The target is an ABM domain-containing protein from bacteria: MIIVTGHAIARPDTEAKVEHLAVEHVLRSRAEPGCVSHEVSRDVLQPLRFVFVERWGDMATLQAHFRLEASRKFAHAIAGLCDASPQMAIYQADAIHTGG

The starting antibody Fv, with VH and VL each numbered sequentially: VH: EVQLLESGGGLVQPGGSLRLSCAASGFTFSDYFMSWVRQAPGKGLEWVSSISQSGGYTYYADSVKGRFTISRDNSKNTLYLQMNSLRAEDTAVYYCARWGVSDDGTYAGLDVWGQGTTVTVSS VL: QAVLTQPASLSASPGASASLTCTLRSGLRVRYFIIYWYQQKPGSPPQYLLRYLSDSDKQQGSGVPSRFSGSKDASANAGILLISGLQSEDEADYYCMIVQRAKSVFGGGTKLTVL

In silico complex, binder last:
Amino acid sequence: MIIVTGHAIARPDTEAKVEHLAVEHVLRSRAEPGCVSHEVSRDVLQPLRFVFVERWGDMATLQAHFRLEASRKFAHAIAGLCDASPQMAIYQADAIHTGG
Amino acid sequence: EVQLLESGGGLVQPGGSLRLSCAASGFTFSDYFMSWVRQAPGKGLEWVSSISQSGGYTYYADSVKGRFTISRDNSKNTLYLQMNSLRAEDTAVYYCARWGVSDDGTYAGLDVWGQGTTVTVSS
Amino acid sequence: QAVLTQPASLSASPGASASLTCTLRSGLRVRYFIIYWYQQKPGSPPQYLLRYLSDSDKQQGSGVPSRFSGSKDASANAGILLISGLQSEDEADYYCMIVQRAKSVFGGGTKLTVL
């Protein structure tokens, strides 16, 4: 299992457009055959901060997602709408089941 | 020309096993996510299983999990479905299908299908 | 409750339009799903028609006539396949599909009869 975490901090004047693009990207990504989950949330203490949590089957599947033109266009558009560069971290992980 | 060709179907008794094959040609097989989809006689489509481009990750419908194993050999351009502990409700035409990617960078759904191979599970 | 529900049959006249529905179960919102559509004629494998998320995020299958289009009815929680200018060759079974947690889910299919 591959877990991706990331965030993007919108400007006040770009907040609505960042939200729109993030929602479109999440919905498109969820329809990919290798996407286990893809979620975006706001930090309630920092409402301009959009937090991403993603789960992908394996690294090859995530790399295929990064190569899609739609994914590249999203990354480019988001970078232009944020003052600080969006952040991303990739982890290889296995679920630890605690029962039930 | 892009083609998928299934084989290995037949008549088998309940509890038996079969191995389906799908030969791919006309495209770079290792670049594509692949699926098996089945259709029982007179019924609709049911997704069975999918496999990542490298074969490193597999997905199963709840109805077949633990009994069926999807695999691929990218050096032979071939997709496989090993079916064990077969039941009457597994009787269907089994299609091999490819997940397409359009030029605009979106998934095009299951854009290439084989002709199917028939599996009959009967006493 | 089935994840996707399609009416079993629909009839329409040549030259008319047909509107095929794919209703998501309660708890899912159609706004958040890409709806894929497939056509299947007797004795043949399915063929991919199109996918629809929104008017700005949709894709037509290769060689699929423009008289096939996708939409959504949010009040009905349904994806819609619209076929305008119906021809006798459009008589077929039509399936919708979504992807949920890397698993594909098909609707039960609609048999379209062109009278």

Every structure and binding outcome here is a computed prediction, with no measurement behind it.

Q: VL Y36, in CDR-L1, rests against target A31 and hydrogen bonds to its backbone. In which direction does Y36→F push predicted binding?

A: Sharply upward, and the change enters the parent sequence. Phenylalanine gives up the hydrogen bond but keeps the ring against A31. The hydroxyl may cost more to bury in this setting than its bond repays.

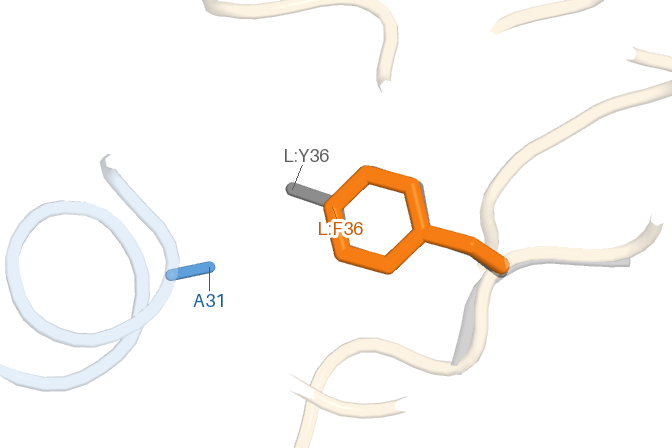
VL Y36→F beside target A31, with the old side chain in gray, the new one in orange and the target in blue. Each close-up shows one of several predicted models, with close polar atoms joined by dashes; some don't hold up in repeat predictions, and the text doesn't count them.

Q: VL V99, in CDR-L3, also touches target A31. After V99→W, how does the binder compare with the parent sequence?

A: It is predicted to bind far worse. Tryptophan reaches beyond A31 to target E32 and P33, even bonding to the E32 backbone. Despite the added contacts, it is probably too bulky for a space that suits valine.

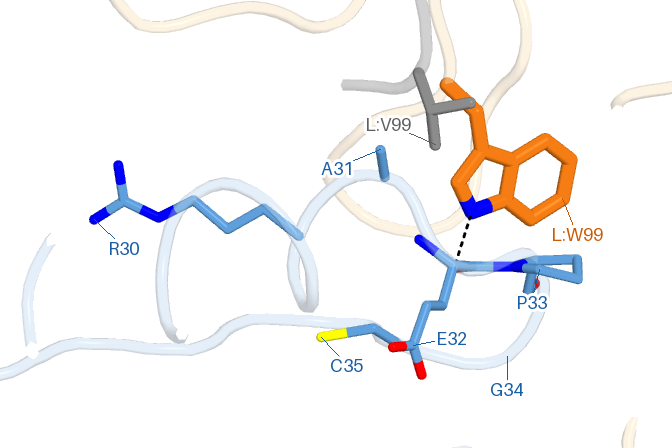
VL V99→W with target residues R30 through C35.

Q: VH F33, in CDR-H1, lies against target P33 and G34. Does VH F33→I, together with VL V99→A beside target A31, favor or disfavor binding?

A: The pair disfavors predicted binding. Alanine still meets A31, but isoleucine loses G34. Nearby, VH Y57 loses its backbone hydrogen bond with target D58 and touches target M1, while VH Q53 bonds to target T61. The smaller side chains may fit less snugly, though neither can be blamed alone.

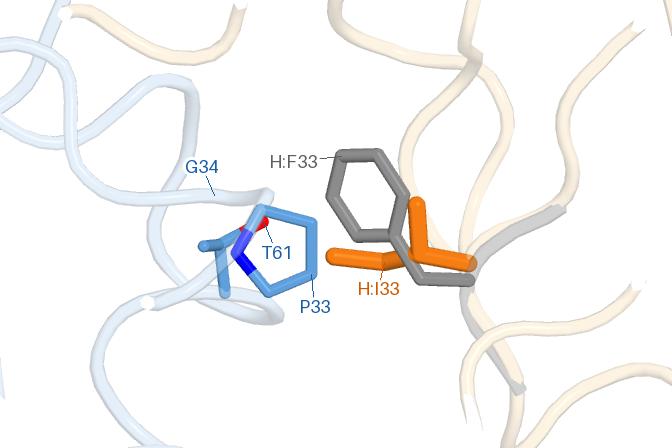
VH F33→I with target P33, G34 and T61.

Q: VL L53, in CDR-L2, leans on L27 in a target helix. If only gains in predicted binding count, does L53→V qualify?

A: It doesn't; predicted binding falls steeply. Valine makes no lasting contact with the target. It is still hydrophobic, but apparently too short to reach L27.

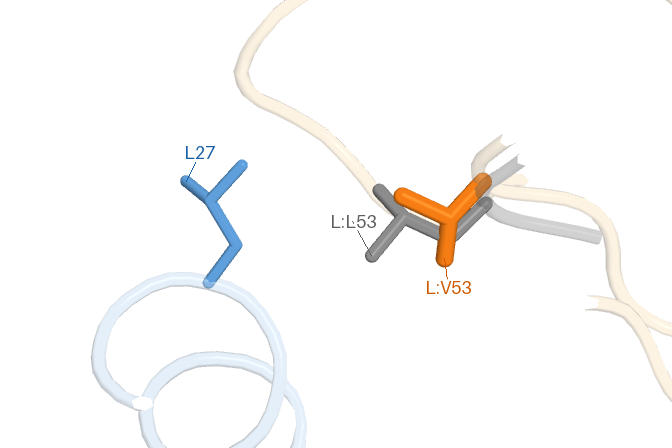
VL L53→V with target L27.

Q: VH Q53, in CDR-H2, only grazes target T61 and A64. What is the expected impact of Q53→V on binding?

A: Negligible, most likely, so glutamine stays. Valine brushes target A60, and VH F33 picks up contact with T61. A position this loosely engaged seems to have little at stake.

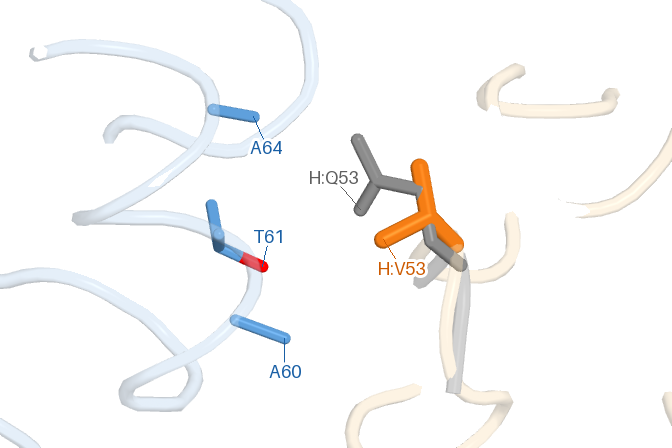
VH Q53→V with target A60, T61 and A64.

Q: VH F33→Y adds a hydroxyl to the ring covering target P33 and G34. Which way does predicted binding move?

A: Upward, and tyrosine joins the parent sequence. It keeps the loop contacts and both touches and hydrogen bonds to target T61, while VH Y57 settles against G34. The likely benefit is reaching a polar partner without sacrificing aromatic packing.

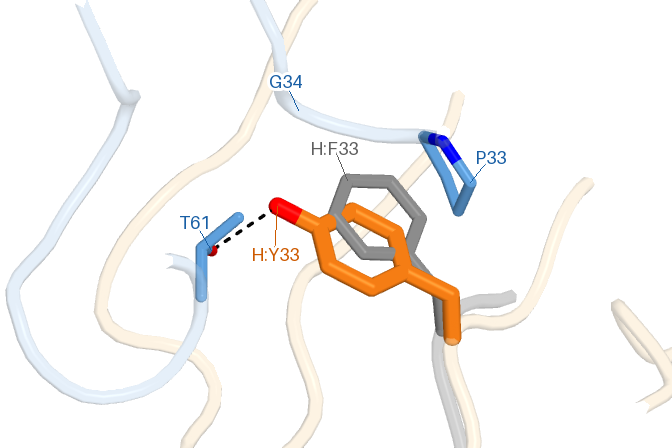
VH F33→Y with target P33, G34 and T61.

Q: VL Y32, in CDR-L1, sits against target L27. How does Y32→I compare with the parent sequence?

A: It is predicted to bind worse. Isoleucine still touches L27, but across the interface VH Y33 lets go of target T61, and VH Y57 of target G34. Branching close to the backbone may fit awkwardly here and shift how the Fv sits.

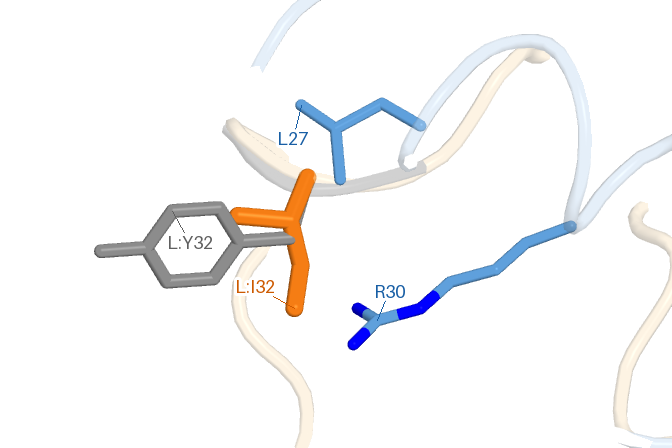
VL Y32→I with target L27 and R30.

Q: VH Y33 engages target P33, G34 and T61, and VL V99 meets target A31. Does combining VH Y33→N with VL V99→T favor binding?

A: It strongly disfavors modelled binding. Threonine keeps A31, but asparagine holds only P33. VH Y57 loses target G34 and D58, although VH Q53 gains a bond to T61. Both the missing ring and the added polarity near A31 could contribute.

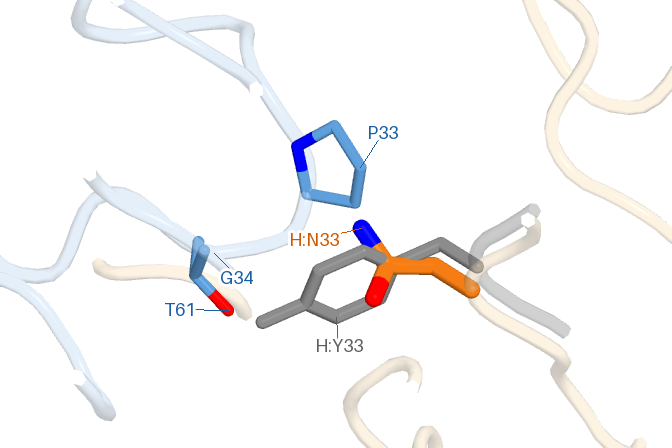
VH Y33→N with target P33, G34 and T61.

Q: VH Y107, in CDR-H3, spans target E32, P33 and L68. Does VH Y107→P, paired with VL V99→Q next to target A31, qualify as an improvement?

A: No; computed binding drops a long way. Glutamine stays on A31, while proline retains only E32. VH Y33 also parts from target T61, and VH Y57 from target G34. Losing the broad aromatic surface is a plausible cause, but this round cannot separate the changes.

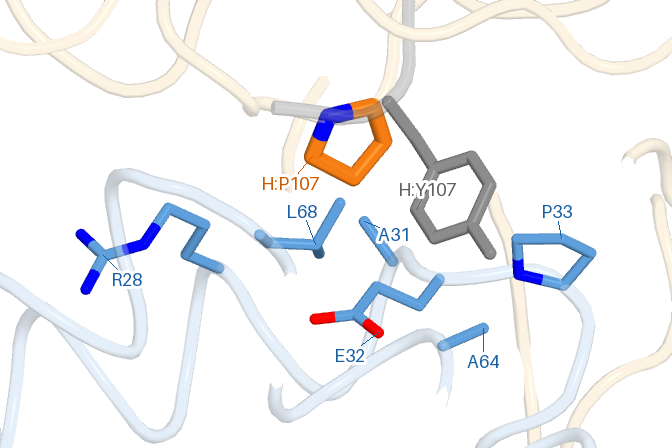
VH Y107→P with target residues including E32, P33 and L68.

Q: VL Y32→L puts leucine in place of the ring touching target L27. How would you describe its predicted effect on binding?

A: Probably negligible, and tyrosine remains. Leucine keeps the L27 contact without the distant losses seen with isoleucine. Shape appears to matter more here than having a ring.

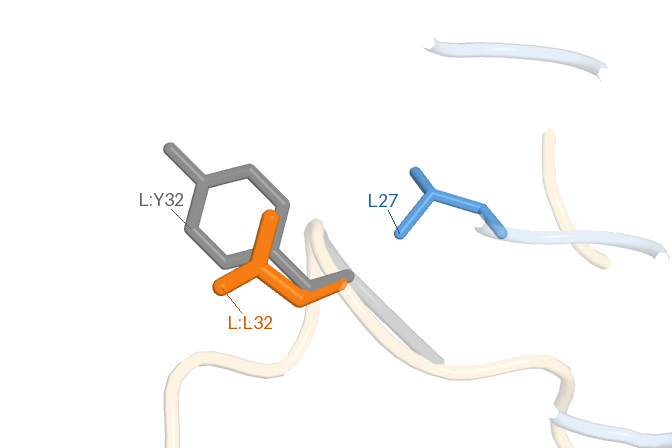
VL Y32→L with target L27.

Q: VH S54, in CDR-H2, hydrogen bonds to target D58, and VL I34, in CDR-L1, contacts target A31. Where do VH S54→D and VL I34→V together send predicted binding?

A: Upward, and both enter the parent sequence. Valine keeps A31, while aspartate replaces the hydrogen bond with a negative charge near the equally negative D58. That would normally be unfavorable, so the contacts don't explain the gain, and neither change can take sole credit.

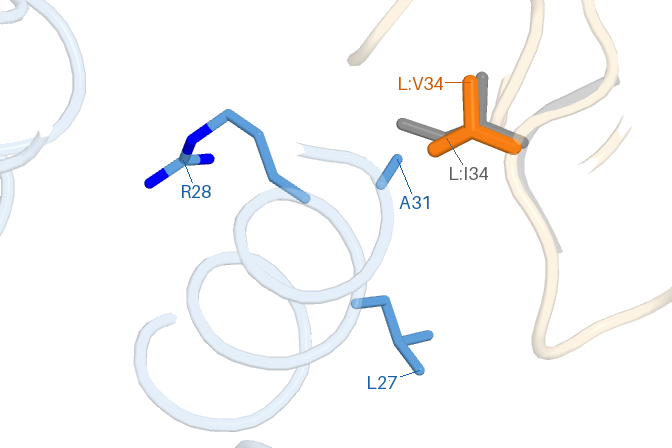
VL I34→V with target L27, R28 and A31.

Q: VH S52, in CDR-H2, hydrogen bonds to target D58, and VH Y107 covers target E32, P33 and L68. With S52→I and Y107→T, how does the binder stand against the parent sequence?

A: Its predicted binding is far weaker. Isoleucine touches D58 without the bond, threonine only skims tyrosine's former partners, and VH Y57 loses target G34 and D58. New contacts from VL L53 to target R28 and VL S54 to target E24 don't compensate. The lost polar anchor and the lost ring may both matter.

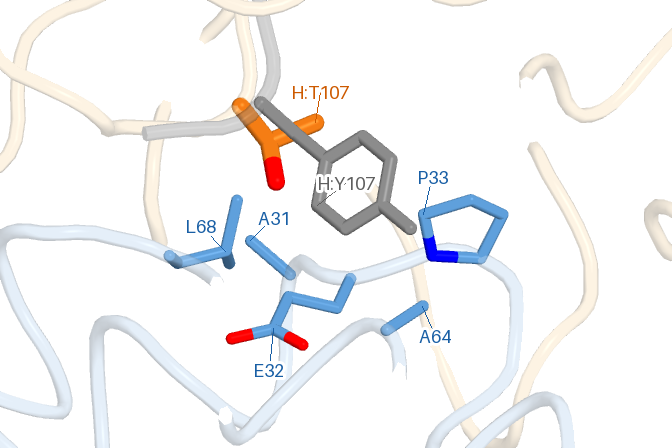
VH Y107→T with target residues including E32, P33 and L68.

Q: VL F36 presses on target A31. Does F36→W help or hinder binding?

A: It hinders binding in the prediction. Tryptophan still meets A31 and finds no new partner, so its larger ring may simply crowd the site.

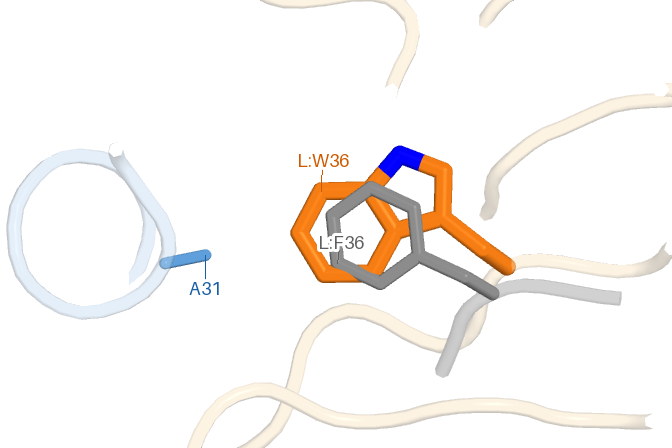
VL F36→W with target A31.

Q: VH Y59, in CDR-H2, lies on target G34 and hydrogen bonds to its backbone. Does Y59→A earn a place in the parent sequence?

A: It doesn't; predicted binding is flat. Alanine has no stable target contact, and VH Y33 loses its bond to target T61, while VL A102 gains contact with target V36. Either that offsets the losses or those interactions are worth less than they look.

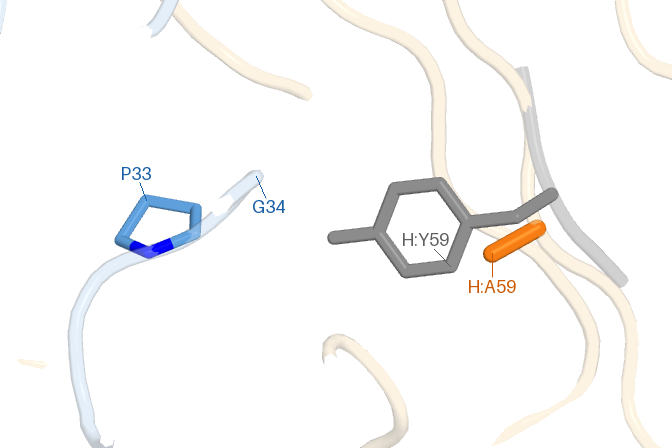
VH Y59→A with target P33 and G34.

Q: In CDR-H3, VH D104 lightly brushes target E69 and A70, and VH G105 shares a backbone hydrogen bond with A70. What impact on binding is expected from D104→N plus G105→A?

A: Most likely very little, and neither is kept. Alanine preserves the A70 bond, and asparagine forms a backbone-to-backbone bond with E69. Main-chain contacts like these may depend little on the side chain.

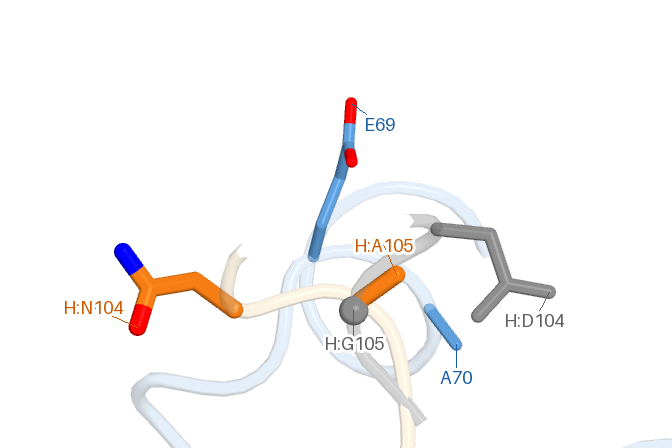
VH D104→N and G105→A with target E69 and A70.

Q: VH D104 sits at the fringe of target E69 and A70, and VL F36 rests on target A31. In which direction do VH D104→S and VL F36→Y push predicted binding?

A: It stays about level, and the parent sequence is unchanged. Serine grazes E69, and tyrosine restores the bond to the A31 backbone. The first round would suggest a penalty, and the contacts don't explain its absence. Serine may compensate, or intervening changes such as VL I34→V may accommodate the hydroxyl.

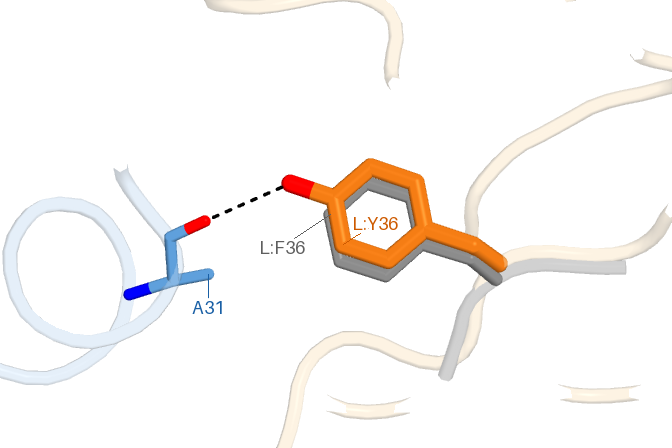
VL F36→Y with target A31.

Q: VH G105 bonds through its backbone to target A70, and VL Y32 contacts target L27. Following VH G105→A and VL Y32→R, how does the binder compare with the parent sequence?

A: It is predicted to bind comparably, and the pair is not carried forward. Alanine moves its backbone bond to target E69 and nestles against that residue, while arginine hardly reaches L27. Close packing from VL position 32 may be dispensable, unless the alanine makes up for it.

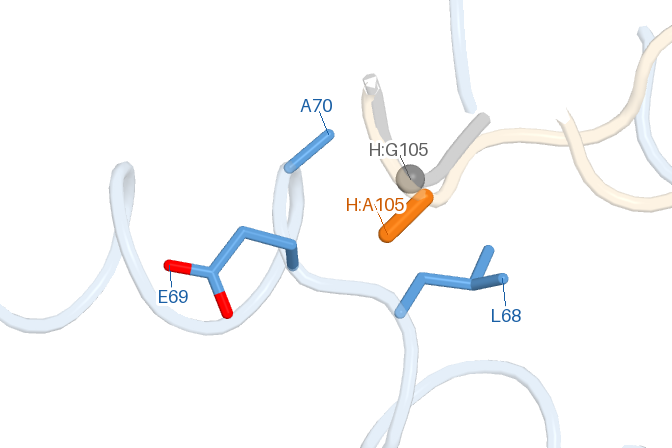
VH G105→A with target L68, E69 and A70.

The best design in the series carries VH F33→Y, VH S54→D, VL I34→V and VL Y36→F. Its interface is confidently modelled, and it is predicted to bind far better than the start: VH: EVQLLESGGGLVQPGGSLRLSCAASGFTFSDYYMSWVRQAPGKGLEWVSSISQDGGYTYYADSVKGRFTISRDNSKNTLYLQMNSLRAEDTAVYYCARWGVSDDGTYAGLDVWGQGTTVTVSS VL: QAVLTQPASLSASPGASASLTCTLRSGLRVRYFVIFWYQQKPGSPPQYLLRYLSDSDKQQGSGVPSRFSGSKDASANAGILLISGLQSEDEADYYCMIVQRAKSVFGGGTKLTVL

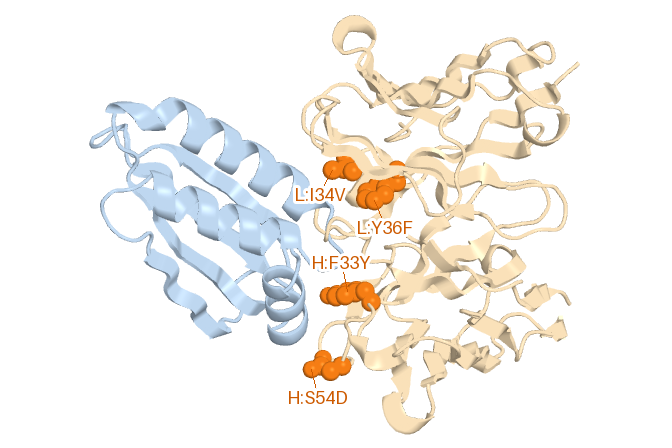
The final complex, with the target in pale blue, the binder in pale orange and side chains that differ from the start as orange spheres.

For this target, the predictions favor aromatic cover over its E32–G34 loop. Tyrosine suits VH position 33, where it also reaches target T61, and VH position 107, where it extends to target L68. Every variant lacking either ring fares worse, though each carries a second change.

Around target A31, the favored side chains are hydrophobic and closely sized: VL F36 and V99, along with VL V34, which is tested only together with VH D54. Target L27 calls for the reach of VL L53. The best design also holds target D58 with VH S52 and Y57, and pairs target R28 with VL D57 in a salt bridge that no round tests directly.

The predictions leave more freedom at VH positions 53, 59, 104 and 105, and they accept leucine at VL position 32. They argue against tryptophan at VL positions 36 and 99, valine at VL position 53 and isoleucine at VL position 32. Extra contacts alone are a poor guide here, and a side chain that fits the available space is the better bet.